Researcher: The target is a DinB family protein from Deinococcus, with this sequence: MYSVTMTSTERPAEDPSRPYRIEPDTRHSPQIGALLEMLAYARLTTLQAVQGLSVEQLDATPPGFRNSIGMLLAHIAAVDRVYHWLSFGGRDPFTESIPEFDPYRSGLTMGAEGEPVRGRPLAWYLDELETSRGHTLATLAQRDDAWLASRLSVPGFDFPNHHWAWFHVMEDEVSHRGQIRLLRNIVAPKPAATAE

The binder is a nanobody, which starts as: EVQLVESGGGLVQAGGSLRLSCAASGFPVIFANMGWYRQAPGKQRVVVASIMIAGGTYYSNSVKGRFTISRDNAKNTVYLQMNSLKPEDTAVYYCAKSLSHDIWVGEDEYDYWGQGTQVTVSS

Backbone model:
Amino acid sequence: MYSVTMTSTERPAEDPSRPYRIEPDTRHSPQIGALLEMLAYARLTTLQAVQGLSVEQLDATPPGFRNSIGMLLAHIAAVDRVYHWLSFGGRDPFTESIPEFDPYRSGLTMGAEGEPVRGRPLAWYLDELETSRGHTLATLAQRDDAWLASRLSVPGFDFPNHHWAWFHVMEDEVSHRGQIRLLRNIVAPKPAATAE
Amino acid sequence: EVQLVESGGGLVQAGGSLRLSCAASGFPVIFANMGWYRQAPGKQRVVVASIMIAGGTYYSNSVKGRFTISRDNAKNTVYLQMNSLKPEDTAVYYCAKSLSHDIWVGEDEYDYWGQGTQVTVSS
Repeated sequence: MYSVTMTSTERPAEDPSRPYRIEPDTRHSPQIGALLEMLAYARLTTLQAVQGLSVEQLDATPPGFRNSIGMLLAHIAAVDRVYHWLSFGGRDPFTESIPEFDPYRSGLTMGAEGEPVRGRPLAWYLDELETSRGHTLATLAQRDDAWLASRLSVPGFDFPNHHWAWFHVMEDEVSHRGQIRLLRNIVAPKPAATAE
Repeated sequence: EVQLVESGGGLVQAGGSLRLSCAASGFPVIFANMGWYRQAPGKQRVVVASIMIAGGTYYSNSVKGRFTISRDNAKNTVYLQMNSLKPEDTAVYYCAKSLSHDIWVGEDEYDYWGQGTQVTVSS
């Protein structure tokens, strides 16, 4: 349940410069902590890129684009979830029936499996992103740098280590956020600047 | 330099089988998102099957259950086993590689192509 937000001027201001520092707290191994901070920054930039978009804007696929902003958001959530299963579940959602993963298959494959994600408000996508990241925070944060250096144990996909895998989750999100920004310029164009 | 060389095409009777091979050089296939496409005369090139970096496979509805994509990392080769062939499978088949390292890539994200191999299925 969402807690009531402090709304008075007496609430301490958050430091607006904090996101520009990768400063892992001492509860985590150094590499794990740095990675968690980098994932959080990438997520911040995604959230900023989609702020205020309507269902119609989230669903639009302009000429030259295969995927909508909504589909890309669903994909980002699904990539987090697939790497969670590969890293912690010991199972491969591509080759196994995993009912808990089924809601993410359309996002993962950008609609190649099942129906494309459509007709959802922004809040739905933000909840999907938060839920998928919540699983990651519950497990990844409890591992150490030795585990991060170790390889995945999934047959057929055991050549990457966990460090690369979770860097790739961040890198994939940054890449798709770039696509989201291009789409946003088309589906939510800014008004022309006024002369003066 | 990335190169993809297809082989194994030919003439086959309906109901028959063929195995296409795509010999890759310049990169390890295990580190790549790869696919098989086909182009029938007068038609657009369309995806037939793909194999993703993590080993997941995808098939167009028209070939699902009949075709199998696979890879042999030691030989740096991707295969398309085609069973229960039909005249509508007649096309030039192309091997493709994506520049993307995403765990899944879309149909329009393939960048390198082989020369193609002709498959002809007679009735």

Where does it sit?

Modeller: On a patch of helices and loops. Numbering each chain sequentially, without an antibody scheme, the target offers aromatic residues (Y83, F94, F157, F159, W164), histidines (H75, H168, H176) and charged residues (R66, E113, D172). All structures and outcomes here are computed, not measured.

Researcher: Each step builds on the best design so far, the template. Estimate whether Y58->P/D108->P in the binder improves, impairs or maintains binding.

Modeller: It is predicted to impair it. In the template, Y58 in CDR2 lies against target F94, T109 and E113, while D108 in CDR3 forms a salt bridge with target R66. The variant cannot be placed reliably. Proline offers neither an aromatic ring nor a charge and may distort the loops, but the two effects cannot be separated.

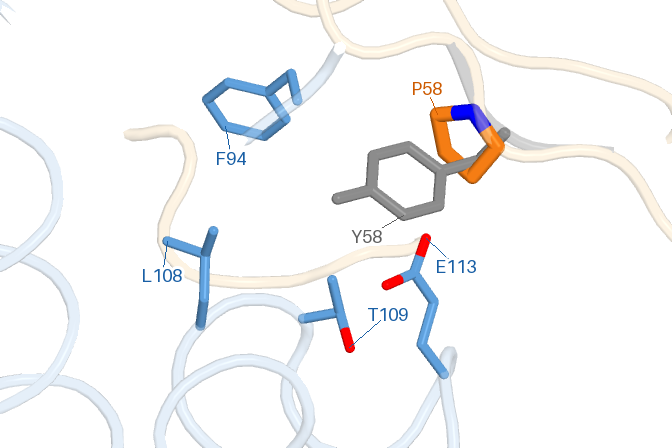
Y58->P, overlaid on the earlier pose, with the old side chain gray, the new one orange, and target F94, L108, T109 and E113 blue. In every panel, a dashed line is a polar contact in that particular model; the description keeps to bonds found in a majority of the models.

Researcher: Is binding lower or higher after I30->M?

Modeller: Neither; the prediction is essentially the same. Both side chains at this CDR1 position rest on target F159, suggesting that either hydrophobic group serves. The template keeps I30.

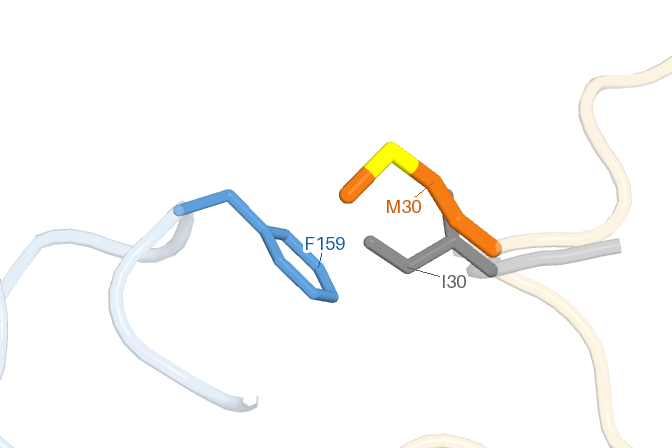
I30->M beside target F159.

Researcher: Consider I53->F. Does it raise, lower or preserve binding?

Modeller: It raises predicted binding, and F53 joins the template. Isoleucine at this CDR2 position only grazes target F157 and F159, whereas phenylalanine packs against both and reaches W164. The larger ring probably fills this aromatic patch better in the present design.

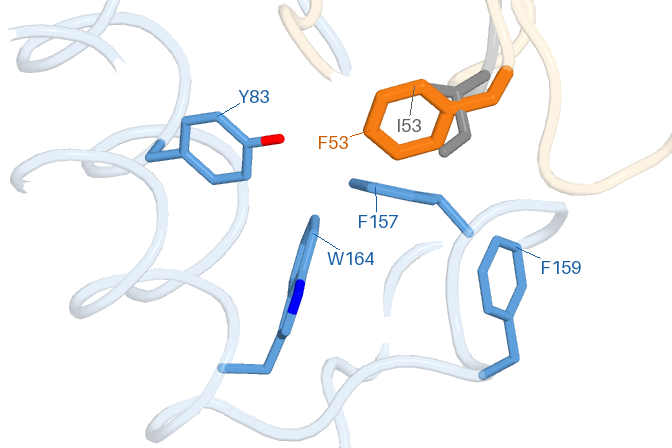
I53->F among target Y83, F157, F159 and W164.

Researcher: Were the binder to carry I103->L/E109->N, how would it fare?

Modeller: Likely worse than the template, by the predictions. In CDR3, I103 nestles against target V82, Y83 and F94, while E109 hardly reaches target Q179. No dependable pose emerges for the variant, so contacts cannot tell us which mutation is responsible. Neither is kept.

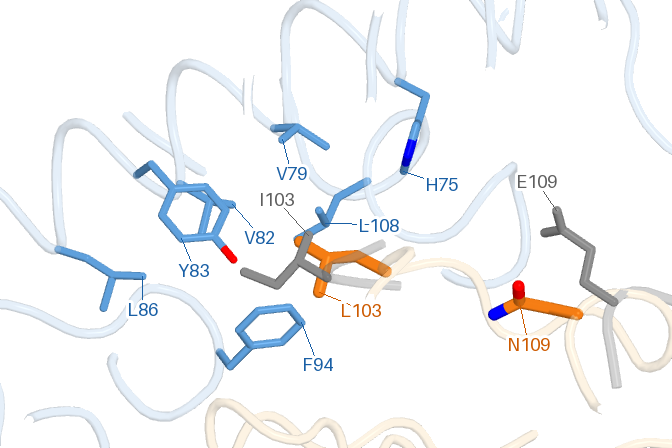
I103->L/E109->N, with target residues including V82, Y83 and F94.

Researcher: What is your estimate for F53->L/W104->E?

Modeller: It is expected to impair binding severely. Binder F53 contacts target F157, F159 and W164, and W104 in CDR3 lies on target T109 and M110. The variant's placement is uncertain. Removing both rings and adding a charge plausibly costs packing, so the template stands.

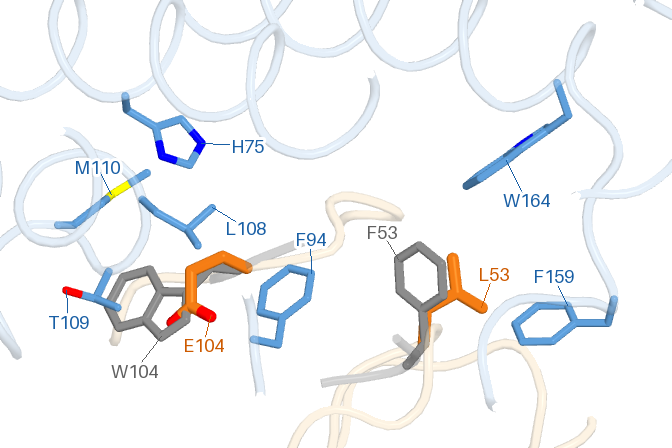
F53->L/W104->E, with target residues including T109, M110, F159 and W164.

Researcher: Is binding lower or higher after A54->I/G56->Y?

Modeller: Higher, as modelled, and both CDR2 mutations carry forward. A54 touches only target F157, while isoleucine also reaches L86 and F94. G56 scarcely meets target F94, while tyrosine packs against it and hydrogen bonds to E113. Elsewhere, binder D102 gains a hydrogen bond to target H75, and binder W104 meets target L108. Fuller hydrophobic coverage may explain the gain, though neither mutation can claim it alone.

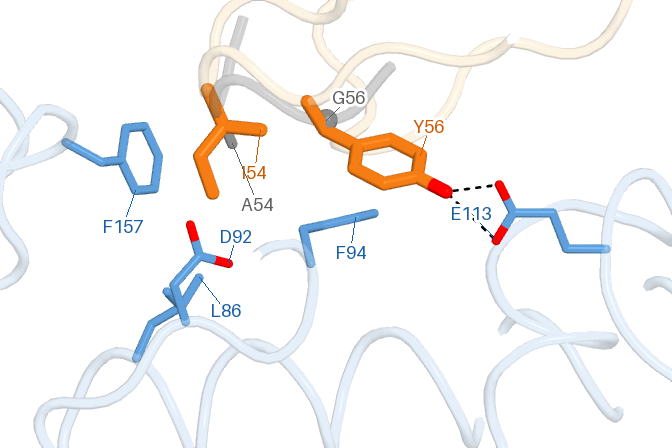
A54->I/G56->Y near target L86, F94, E113 and F157.

Researcher: Consider D108->L. Does it raise, lower or preserve binding?

Modeller: It lowers predicted binding sharply, so D108 stays. Leucine still touches target R66 but cannot form the salt bridge, which suggests that the charge matters. Binder H101 and D102 also lose hydrogen bonds to target H168 and H75, respectively, and binder I54 leaves target L86.

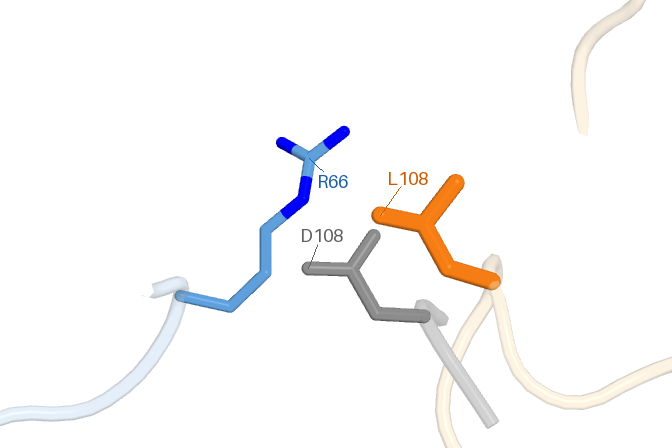
D108->L beside target R66.

Researcher: How would the binder fare with Y56->V?

Modeller: It is predicted to fare worse than the template, which keeps Y56. Valine retains contact with target F94 and adds F157, but loses the hydrogen bond to E113. Nearby, binder F31 leaves target F159, binder F53 leaves target F157, and binder I54 trades target L86 for W164. The cost may come from the lost bond, the rearrangement or both.

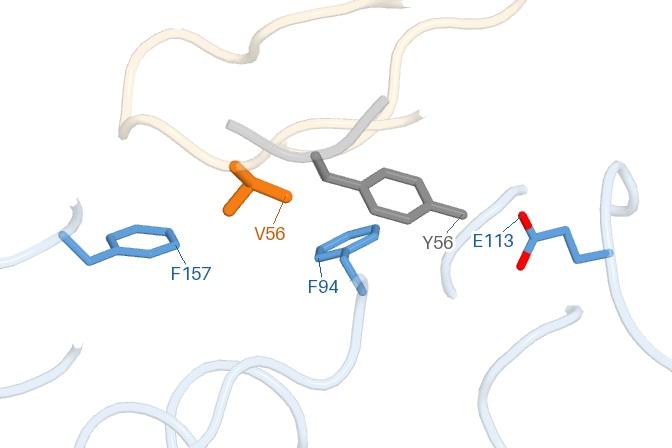
Y56->V with target F94, E113 and F157.

Researcher: Estimate whether going back with F53->I improves, impairs or maintains binding.

Modeller: It is expected to maintain it, and F53 remains in the template. Isoleucine misses target W164 but now packs against F157 and F159. Binder D102 loses its hydrogen bond to target H176, and binder W104 its contact with target M110, at no evident net cost. The ring's earlier advantage seems to depend on its neighbours, since positions 54 and 56 are now larger.

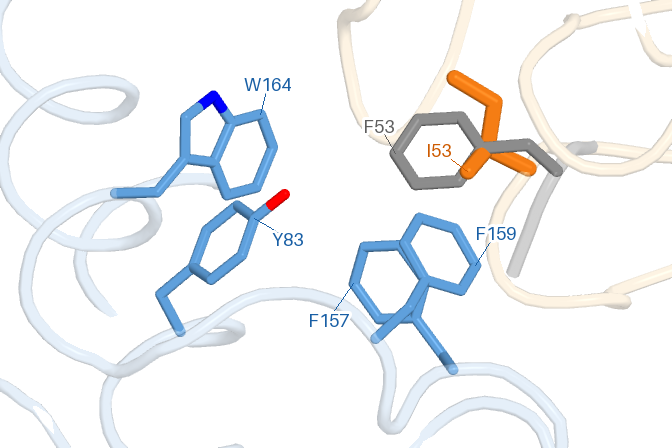
F53->I among target Y83, F157, F159 and W164.

Researcher: Is binding lower or higher after A32->S/Y56->G?

Modeller: Higher in the prediction, making this the new template. Position 32 in CDR1 has no consistent target contact before or after. Glycine gives up the hydrogen bond to target E113 and only brushes F94 and F157.

The pose shifts, however. Binder I30 replaces F31 on target F159, binder I54 exchanges target L86 for W164, binder Y58 gains target F94, and binder F53 leaves target F157. Glycine may allow this resettling, but a contribution from serine cannot be excluded.

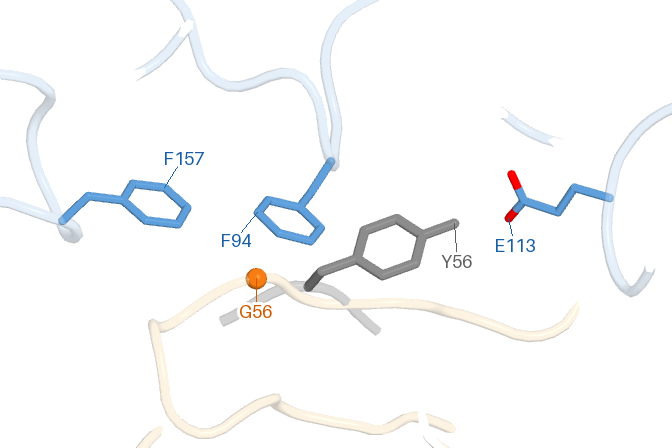
Y56->G with target F94, E113 and F157.

Researcher: Consider G56->D. What does it do to binding?

Modeller: It lowers computed binding greatly, and glycine stays. Aspartate makes fuller contact with target F94 than glycine does, but brings its negative charge close to target D92, so repulsion is a likely cause. Binder I54 also loses target W164, although binder F31 regains target F159.

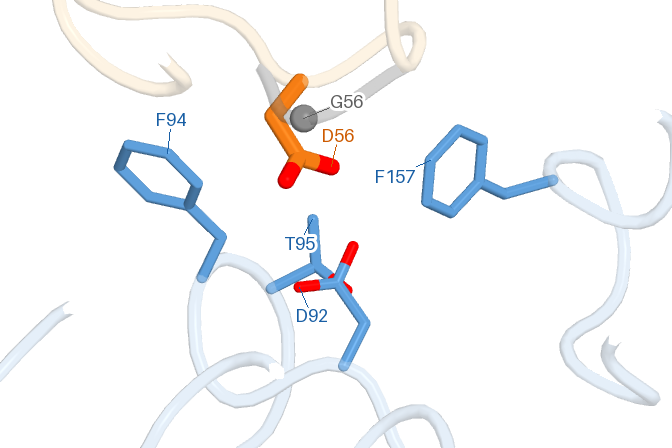
G56->D near target D92, F94, T95 and F157.

Researcher: Were the binder to carry I54->K/D108->G, how would it compare?

Modeller: Far worse than the template is the prediction, so neither is kept. Binder I54 sits among target F94, F157, P160 and W164, and binder D108 pairs with target R66. The variant has no trustworthy pose. Presumably lysine suits that hydrophobic pocket poorly, and glycine cannot make the salt bridge.

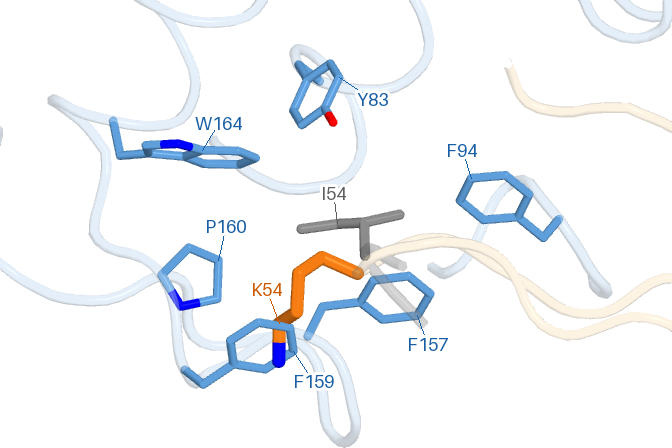
I54->K, overlaid on the earlier pose, with target residues including F94, F157, P160 and W164.

Researcher: Estimate the effect of F53->Y/G56->Y.

Modeller: It is predicted to impair binding heavily, leaving the template unchanged. F53 now rests on target W164 and H168, whereas Y53 hydrogen bonds to target Y83 and H168 and touches F157. Unlike glycine, Y56 packs against target F94 and T109 and bonds to E113. Meanwhile, binder I54 trades target W164 for L86, and binder Y58 trades target F94 for A112. With so many new interactions, the contacts do not readily explain the drop.

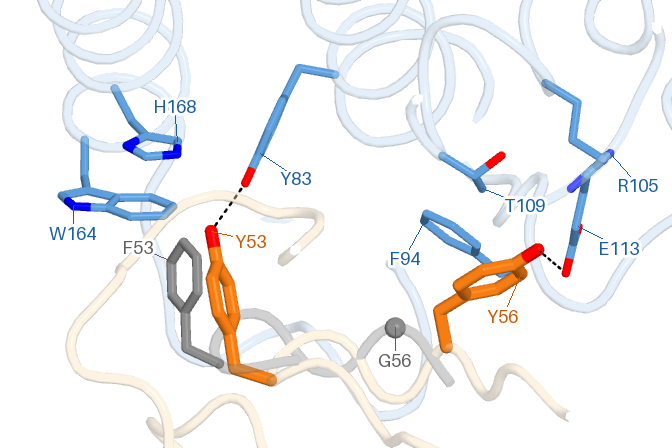
F53->Y/G56->Y, with target residues including Y83, F94, E113, W164 and H168.

Researcher: Is binding lower or higher after G56->E?

Modeller: Much lower, as modelled, so G56 stays. Like aspartate, glutamate lies on target F94 with its charge near D92, which strengthens the case for repulsion. Binder W104 also loses target M110, while binder H101 regains a backbone hydrogen bond to target H168.

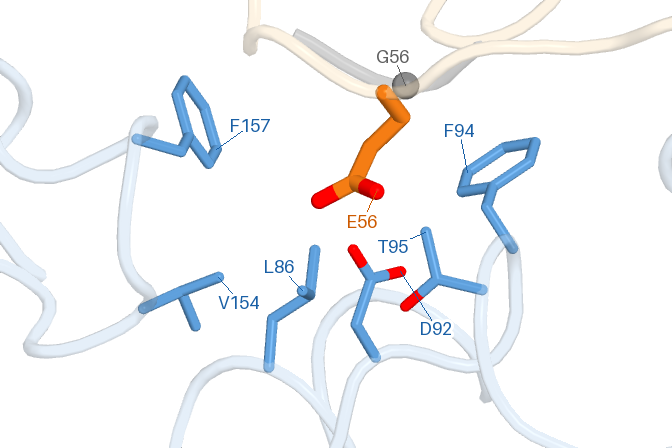
G56->E, with target residues including D92, F94 and F157.

Researcher: Consider I103->E. Does it raise, lower or preserve binding?

Modeller: It raises predicted binding, and E103 enters the template. Glutamate keeps isoleucine's contacts with target Y83 and F94, touches V79 instead of V82, and adds hydrogen bonds to Y83 and H168. Its carbon chain apparently preserves the packing, while those bonds seem to outweigh the like charge of target D172 nearby.

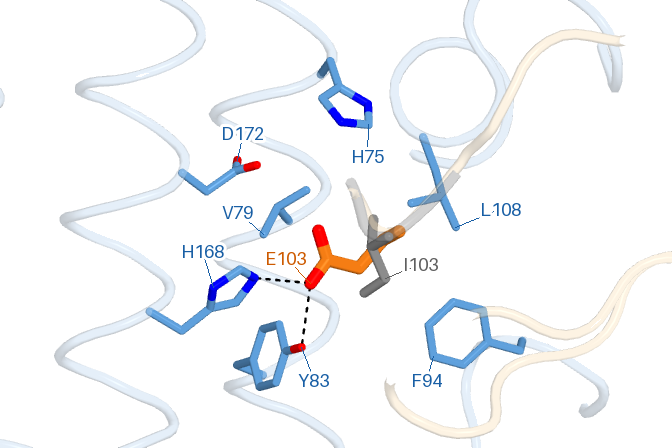
I103->E, with target residues including V79, Y83, F94, H168 and D172.

Researcher: Which design is best overall?

Modeller: The one carrying A32->S/I53->F/A54->I/I103->E. It is predicted to bind far better than the start, with a confidently modelled interface. Its sequence is: EVQLVESGGGLVQAGGSLRLSCAASGFPVIFSNMGWYRQAPGKQRVVVASIMFIGGTYYSNSVKGRFTISRDNAKNTVYLQMNSLKPEDTAVYYCAKSLSHDEWVGEDEYDYWGQGTQVTVSS

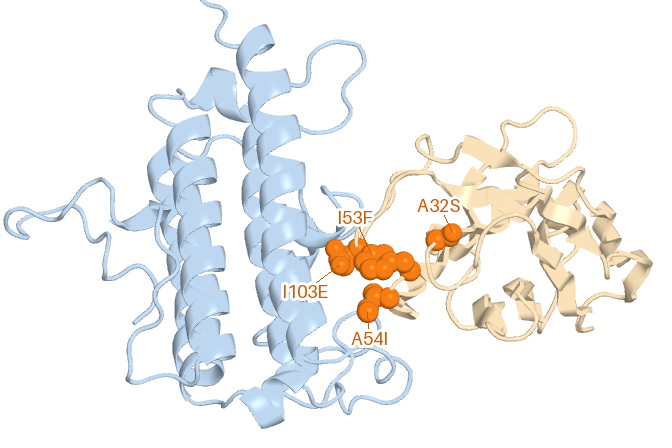
The final complex, with the target pale blue, the binder pale orange, and side chains that differ from the start as orange spheres.

Researcher: What does this target want from a binder?

Modeller: The predictions favor hydrophobic side chains over its aromatic surface: binder I54 among target Y83, F94, F157 and W164, binder F53 on target W164 and H168, and binder Y58 on target F94 and T109. Isoleucine can match phenylalanine at 53 in one setting, and either isoleucine or methionine at 30 covers target F159.

In CDR3, they favor W104 against target T109 and M110, along with acidic residues that have partners: D108 with target R66, E103 with target Y83 and H168, and D102 with target H75 and H176. The evidence is less direct for binder I54, Y58 and W104, which change only in pairs of mutations, and for D102, which never varies.

At binder position 56, they favor glycine, in the company of S32, and strongly disfavor an acid beside target D92. They also argue against removing the charge at binder position 108, pairing tyrosines at 53 and 56, or pairing prolines at 58 and 108.